The target is a bacterial HIT domain-containing protein.

Target sequence: MRCVFCAIRDGQLPANVVAEDAQAFAILDINPINDGHTLVIPRTHAETLFDMAEEDVVATVRLARRVADGIRRGLQPDGLNLLQNNGAAAFQTVPHFHVHVIPRWEDDRKGFTWDLVPGSPSRMRAIADRIRAAL

Starting nanobody, numbered sequentially rather than by an antibody scheme: QVQLQESGGGLVQAGGSLRLSCAASGSDFFILIMGWYRQAPGKEREFVAGIYQAGATKYADSVKGRFTISRDNDTVYLQMNSLKPEDTAVYYCAARVVFAGEEWELTEYWGQGTQVTVSS

Co-folded model of the target and the binder:
């Protein structure tokens, strides 16, 4: 399967690169949620968080923080989301790990809303035990 | 350039199933999104389902639970179950692509369409 982010990394497809270093690069999303919607992408190809070397996760998030600082100063948004999706159920769009940096403005109507349900204490204890056992 | 070739349309009784497929061909392109639209006589073309390269999907409310979109590289499929007469339309494959060496810009391509007719 051909990877669009690898093609950009290799100079085969131009993009608006806003930042980069030896381990990661940052490009504007061509289908932005808002102005300045940026993708921060490790140079090493891995499909999800679970395929990533820890070193590459750290490098990617470090660059994402630097990009977020640049967005805050340059675009002056009212807020900002960092979002990373793993798998189709979480709406991963490109099979190459990437962190979204999404500038937000009040009344932008780009809501990330969830239906929240109060937790059951006994169910929560059981879930916590299962997670701990699998760590 | 990208060419989209659809297949799998036809006549089916209400409650039946059909599976559409669409293959994209061409050189030096990357397909970011593939999907299906439909157009009934006298109506506007409407979105049916879409799928991203990593498998994320979107569906029109009218087909949720009955239609399943899937993708294998540059081929997209639409499994249509529990078909209703209201699903009668020409179904068009669509792809949004970028080309190697070109501007970072989506270009949209369409197939010629395949007729789906659901009789009561």
């Amino acid at each position: 399967m051909r990877c669009v982010f690898c093609a950009i990394r290799d100079g085969q497809l131009p993009a608006n690169v806003v930042a980069e270093d030896a381990q990661a690069f940052a490009i504007l999303d061509i289908n932005p949620i808002n102005d300045g919607h940026t993708l921060v992408i490790p140079r090493t190809h891995a499909e999800t968080l679970f395929d990533m070397a820890e070193e590459d996760v750290v490098a990617t998030v470090r660059l994402a923080r630097r990009v977020a600082d640049g967005i805050r100063r340059g675009l002056q948004p009212d807020g900002l989301n960092l979002l990373q999706n793993n798998g189709a159920a979480a709406f991963q769009t490109v099979p190459h790990f990437h962190v979204h940096v999404i500038p937000r403005w009040e009344d932008d109507r780009k809501g990330f809303t969830w239906d929240l349900v109060p937790g059951s204490p006994s169910r929560m204890r059981a879930i916590a035990d299962r997670i701990r056992a699998a760590l | 350039q990208v060419q989209l070739q659809e297949s799998g349309g036809g006549l089916v009784q209400a409650g039946g199933s059909l599976r559409l497929s669409c293959a994209a061909s061409g050189s030096d392109f990357f397909i970011l999104i593939m999907g299906w639209y439909r157009q009934a006589p006298g109506k506007e073309r409407e979105f049916v389902a879409g799928i991203y390269q990593a498998g994320a999907t979107k569906y029109a409310d009218s087909v949720k639970g009955r239609f399943t979109i899937s993708r294998d590289n540059d081929t997209v499929y639409l499994q249509m179950n529990s078909l209703k007469p209201e699903d009668t339309a020409v179904y068009y494959c669509a792809a949004r692509v970028v080309f190697a060496g070109e501007e970072w810009e989506l270009t949209e391509y369409w197939g010629q369409g395949t007729q789906v007719t659901v009789s009561s």

Every structure and binding outcome here comes from prediction, and none has been measured.

Would E102D, in the binder's CDR3, disrupt binding to the target? Yes, predicted binding is weaker than that of the starting design, which remains the incumbent, the best design so far. E102 only grazes target L13 and P14, and aspartate grazes P14 alone. The charge is unchanged, so the shorter reach may matter, but such faint contacts do not really explain the loss.

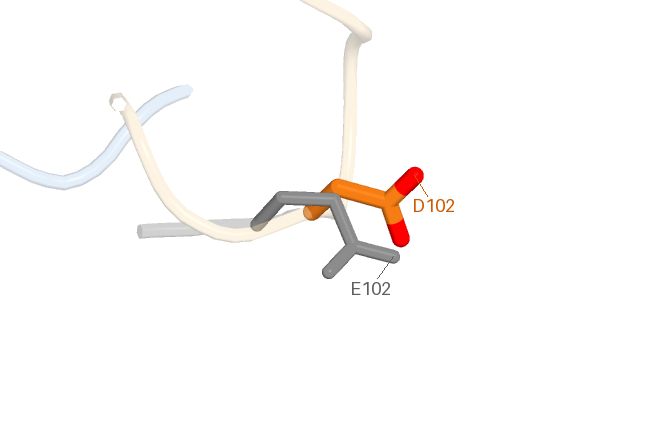
Close-up of E102D, with the old side chain gray and the new one orange; target residues, blue in close-ups, are too distant to be drawn here. Throughout, dashed lines are the polar contacts of just the one model drawn; the text follows the consensus of the predictions, so the two can differ.

Would Y52L, in CDR2, likely compromise the binder's hold on the target? Yes, the hold is predicted to loosen. Y52 rests against target F91 and T93, whereas the leucine variant cannot be placed reliably. Leucine is hydrophobic but has no flat ring, which suggests that this patch favors an aromatic partner.

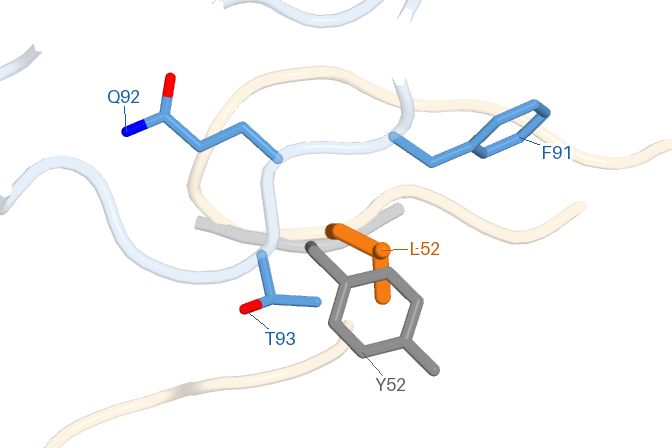
Y52L beside target F91, Q92 and T93.

Can you tell whether L32Y, A54G and G101F together damage the interface? Yes, predicted binding suffers badly. In the incumbent, L32 of CDR1 touches target V4, A54 of CDR2 nestles against target Q92 through P95, and G101 of CDR3 makes a backbone hydrogen bond with target Q12. The variant has no dependable pose. Added rings could crowd the site, and glycine could loosen CDR2, but the blame cannot be apportioned.

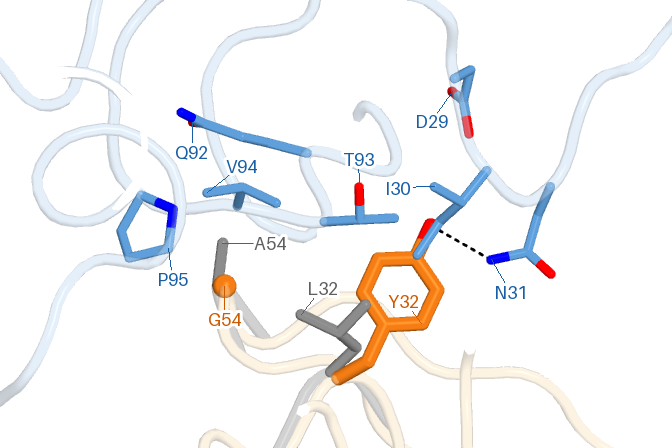
A54G and L32Y, with target D29 through N31 and Q92 through P95.

Does the variant with Y52F, Q53E and W104Y bind less well than the incumbent? No, it is predicted to bind better, and all three mutations are carried forward. F52 keeps the contacts with target F91 and T93, so the tyrosine hydroxyl appears dispensable. E53 retains the backbone bond with target T93 and the packing against P95, but gives up target M1 and R2. Meanwhile, binder D28 gains a salt bridge with that arginine.

In CDR3, the smaller ring of Y104 still lies against target V4, I8, A15 and I30. It trades target L13 for I27, and a hydrogen bond to the target's L28 backbone for a backbone pairing with P14. Tyrosine seems to suit this hydrophobic patch, though the gain belongs to the combination.

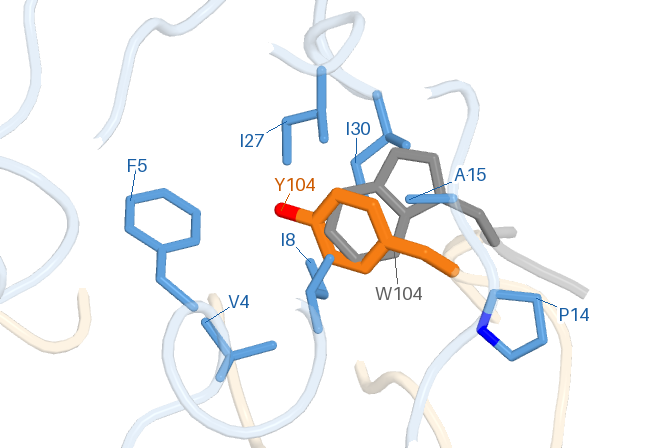
W104Y among target V4, I8, P14, A15, I27 and I30.

Is V98I, in CDR3, an upgrade over the incumbent? No, it is a predicted downgrade. Valine touches target L13, and the larger isoleucine reaches target I30 as well. However, binder Y104 loses its packing against target V4 and I27 and its backbone bond with P14. The extra bulk probably nudges a more valuable neighbor out of place.

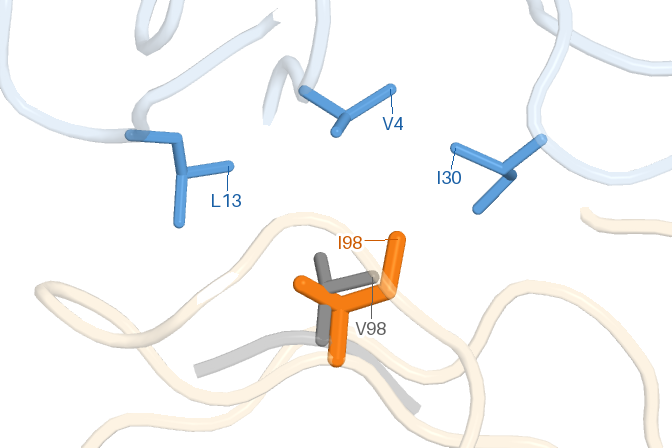
V98I with target V4, L13 and I30.

Judge the E103P variant: does binding drop? No, predicted binding climbs, and this becomes the incumbent. Either residue at this CDR3 position merely brushes target P14, but the adjacent binder Y104 now gains contact with target L13. Proline restricts the backbone, so it may help by holding the loop in a shape that seats the tyrosine well.

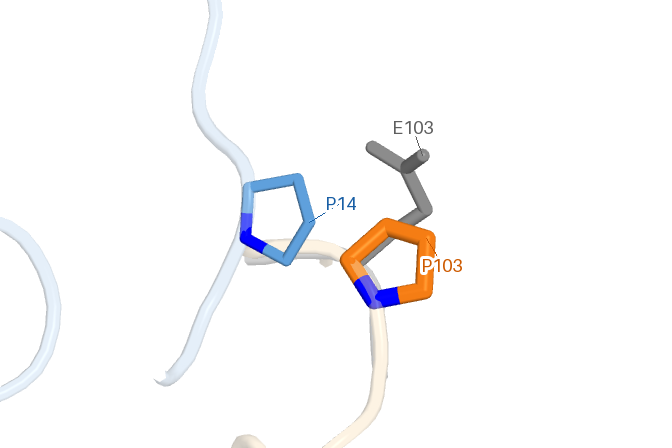
E103P next to target P14.

Would F52L, E53K and Y104F disrupt binding? Yes, the predicted disruption is severe, and no trustworthy pose emerges. The mutations remove the ring facing target F91, reverse the charge beside target P95 and strip the hydroxyl from the ring near target I27 and I30. Leucine at binder position 52 is already unfavorable alone, making it a plausible contributor, while the other effects remain unresolved.

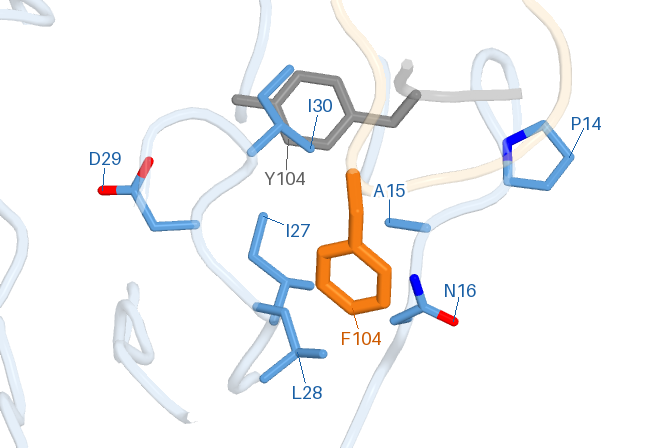
Y104F laid onto the earlier design's pose, near target P14, A15, I27 and I30.

Would A100L, in CDR3, likely compromise the binder's hold? Unlikely; the modelled hold stays about the same, and alanine is retained. A100 sits at the fringe of target R2, Q12 and L13, while leucine settles against Q12. Elsewhere, binder D28 loses its salt bridge to target R2, and binder Y104 loses target L13. The gain and losses may simply cancel.

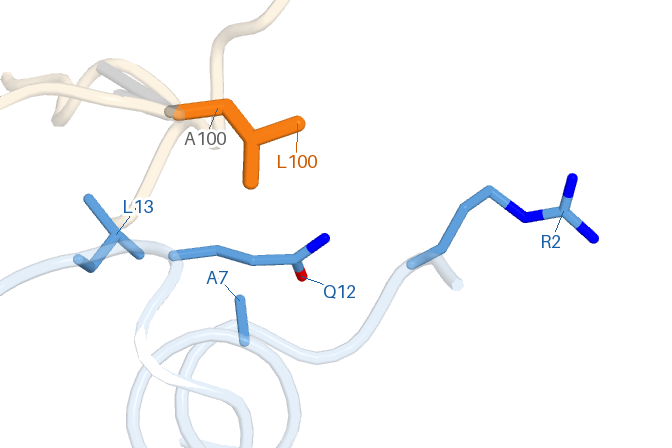
A100L with target R2, A7, Q12 and L13.

Can you tell whether L106M, in CDR3, damages the interface? It does not appear to: predicted binding holds, and the incumbent is unchanged. Leucine leans on target I30, whereas methionine leans on target N31. A flexible side chain of similar size seems to exchange one contact for another of similar worth.

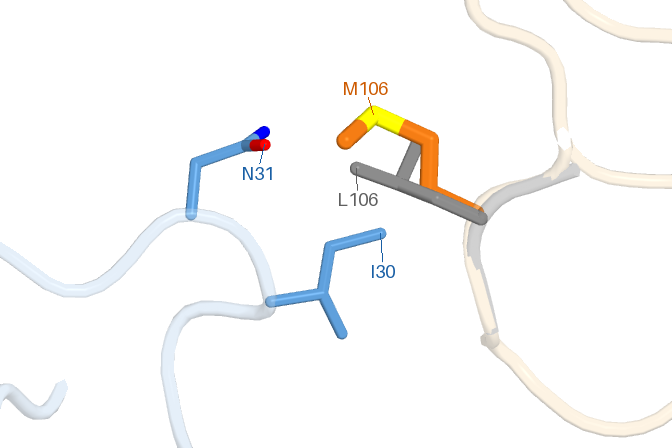
L106M beside target I30 and N31.

Does the variant with F29M, L106M and T107Y bind less well than the incumbent? No, it is computed to bind better, and all three mutations are kept. In CDR1, F29 by now only skims target R2, and M29 restores a backbone hydrogen bond to it that the starting design has. In CDR3, M106 contacts target I30 just as leucine does, and neither T107 nor Y107 engages the target steadily. Since L106M alone is neutral, the benefit probably involves position 29, an indirect effect of position 107, or the mutations acting together.

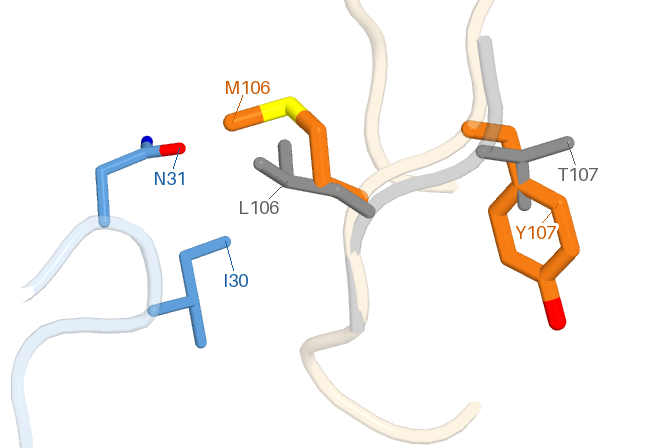
L106M and T107Y, with target I30 and N31.

Is the combination of F52Q, A54Q and E102Y an upgrade? No, it is a large predicted downgrade, with no reliable placement on the target. Glutamine replaces both the ring against target F91 and the small alanine tucked against target Q92 through P95. Lost aromatic packing and crowding in CDR2 are reasonable suspects. E102 lies at the edge of target Q12 through P14, and the effect of tyrosine there cannot be separated.

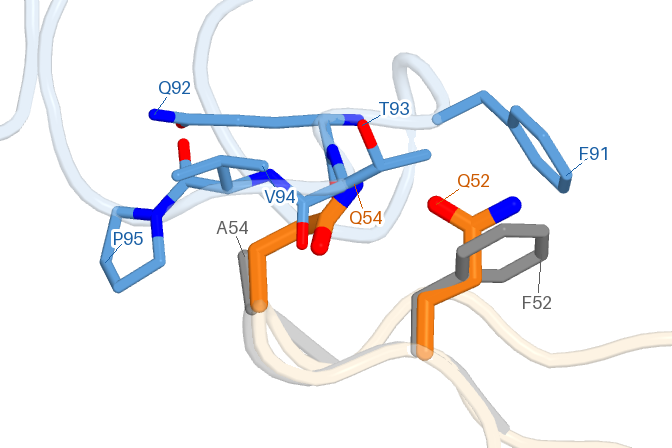
A54Q and F52Q laid onto the earlier design's pose, beside target F91 through P95.

Judge the variant with A56P, R96G and M106L: does binding drop? Yes, predicted binding drops sharply. In CDR2, proline extends alanine's contact with target F91 to A88, Q92 and T93, yet binder E53 loses its backbone bond with target T93. In CDR3, L106 keeps target I30, and G96 loses arginine's faint touch on target N31. Proline may distort CDR2, or glycine may slacken CDR3. As this step shows, broader contact need not mean a better design.

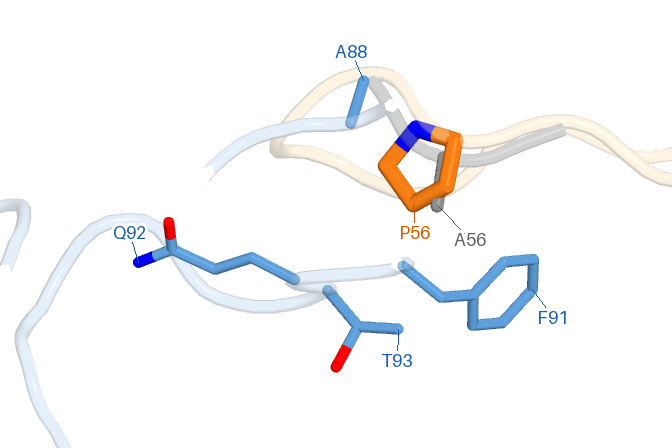
A56P against target A88, F91, Q92 and T93.

Would E53R, G55I and R96T disrupt binding? Yes, binding is predicted to be far weaker, and the variant's pose is uncertain. In the incumbent, E53 meets target T93 and P95, G55 lies lightly by target A88 and Q92, and R96 hardly reaches target N31. A positive charge or a branched side chain could upset CDR2, and losing R96 could alter CDR3, but none is tested alone.

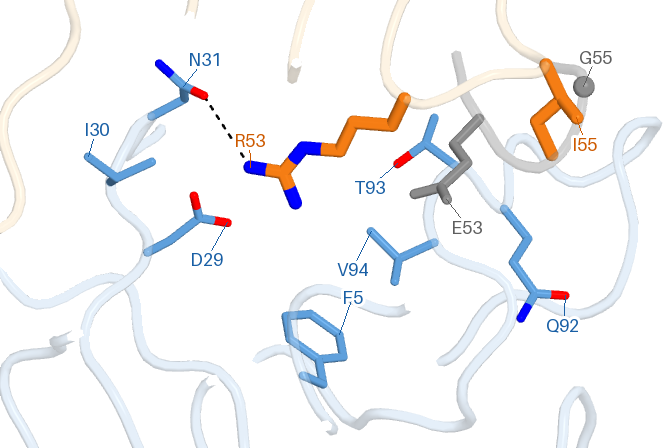
E53R and G55I, with target F5, D29 through N31 and Q92 through V94.

Would F52N, E53M and A54L, all in CDR2, likely compromise the hold? Yes, the hold is expected to weaken. N52 hydrogen bonds to the backbone of target Q92 but forfeits the ring's packing against F91 and T93. M53 keeps target P95 and L54 additionally reaches target G87, yet both lose their backbone bonds with target T93. Binder A56 gains target A88, while binder L32 loses target V4. The new contacts apparently cannot replace the original close fit.

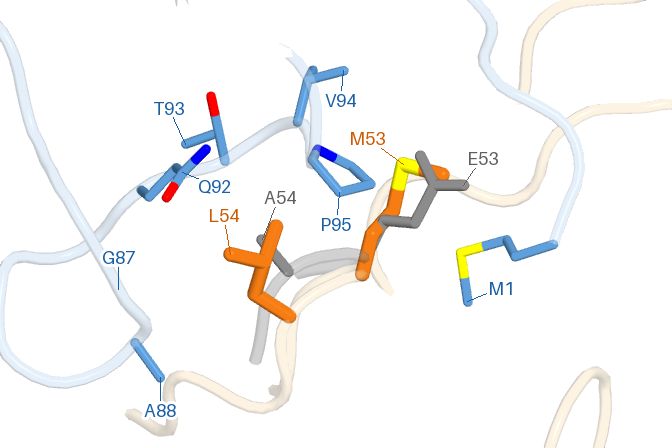
A54L and E53M, with target M1, G87, A88 and Q92 through P95.

Can you tell whether G55E, in CDR2, damages the interface? Probably not: computed binding stays about level, and the incumbent keeps its glycine. G55 grazes target A88 and Q92, while glutamate grazes only A88, and binder E53 slips off target P95. Position 55 seems peripheral enough to accept a charged side chain without profiting from it.

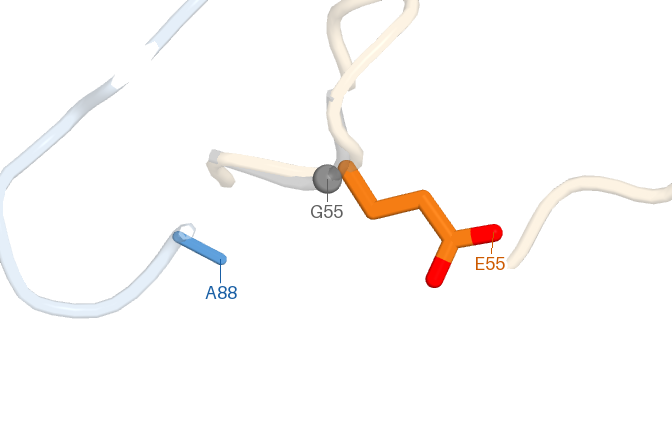
G55E near target A88.

Does the variant with T57S, R96E and P103V bind less well than the incumbent? Yes, it is predicted to bind far less well. Before and after, binder position 57 in CDR2 only brushes target F91, while positions 96 and 103 in CDR3 brush target N31 and P14, respectively. The contacts therefore do not explain the fall. Losing the helpful proline or reversing the charge at position 96 may change the shape CDR3 prefers.

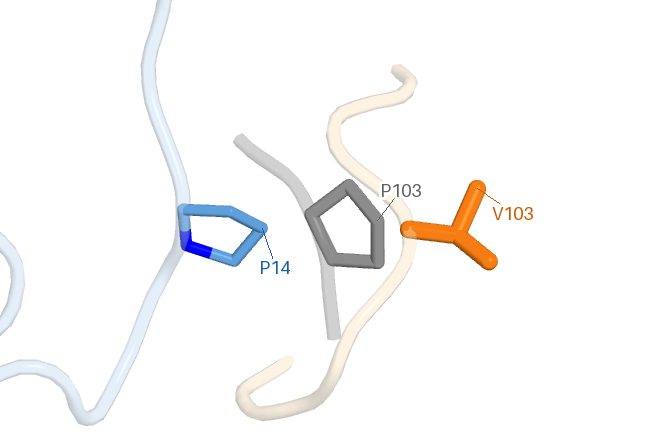
P103V next to target P14.

The best design overall carries F29M, Y52F, Q53E, E103P, W104Y, L106M and T107Y. It is predicted to bind far better than the start, and its interface is modelled with confidence.

Final sequence: QVQLQESGGGLVQAGGSLRLSCAASGSDMFILIMGWYRQAPGKEREFVAGIFEAGATKYADSVKGRFTISRDNDTVYLQMNSLKPEDTAVYYCAARVVFAGEPYEMYEYWGQGTQVTVSS

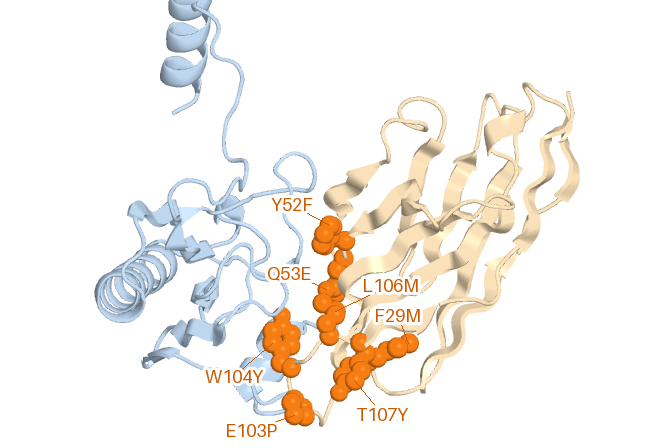
The final complex, with the target pale blue, the binder pale orange and the side chains that differ from the start as orange spheres.

Against this target, the predictions favor aromatic side chains at binder positions 52 and 104. F52 meets target F91 and T93, while Y104 covers target V4, I8, L13, A15, I27 and I30. Near that tyrosine, they prefer proline at 103, valine over isoleucine at 98 and glutamate over aspartate at 102. Binder F30, L32 and M106 supply further hydrophobic packing, and A56 and K58 also rest on target F91.

The favored design also keeps backbone hydrogen bonds from E53 and the small A54 to target T93, and from G101 to target Q12. It engages target R2 through the acidic D28 and the backbone of M29.

The predictions discourage removing the ring at 52 or adding bulk that displaces existing contacts. Replacing A54 or R96, or putting a positive charge at 53, also looks risky, although that evidence comes only from combined mutations.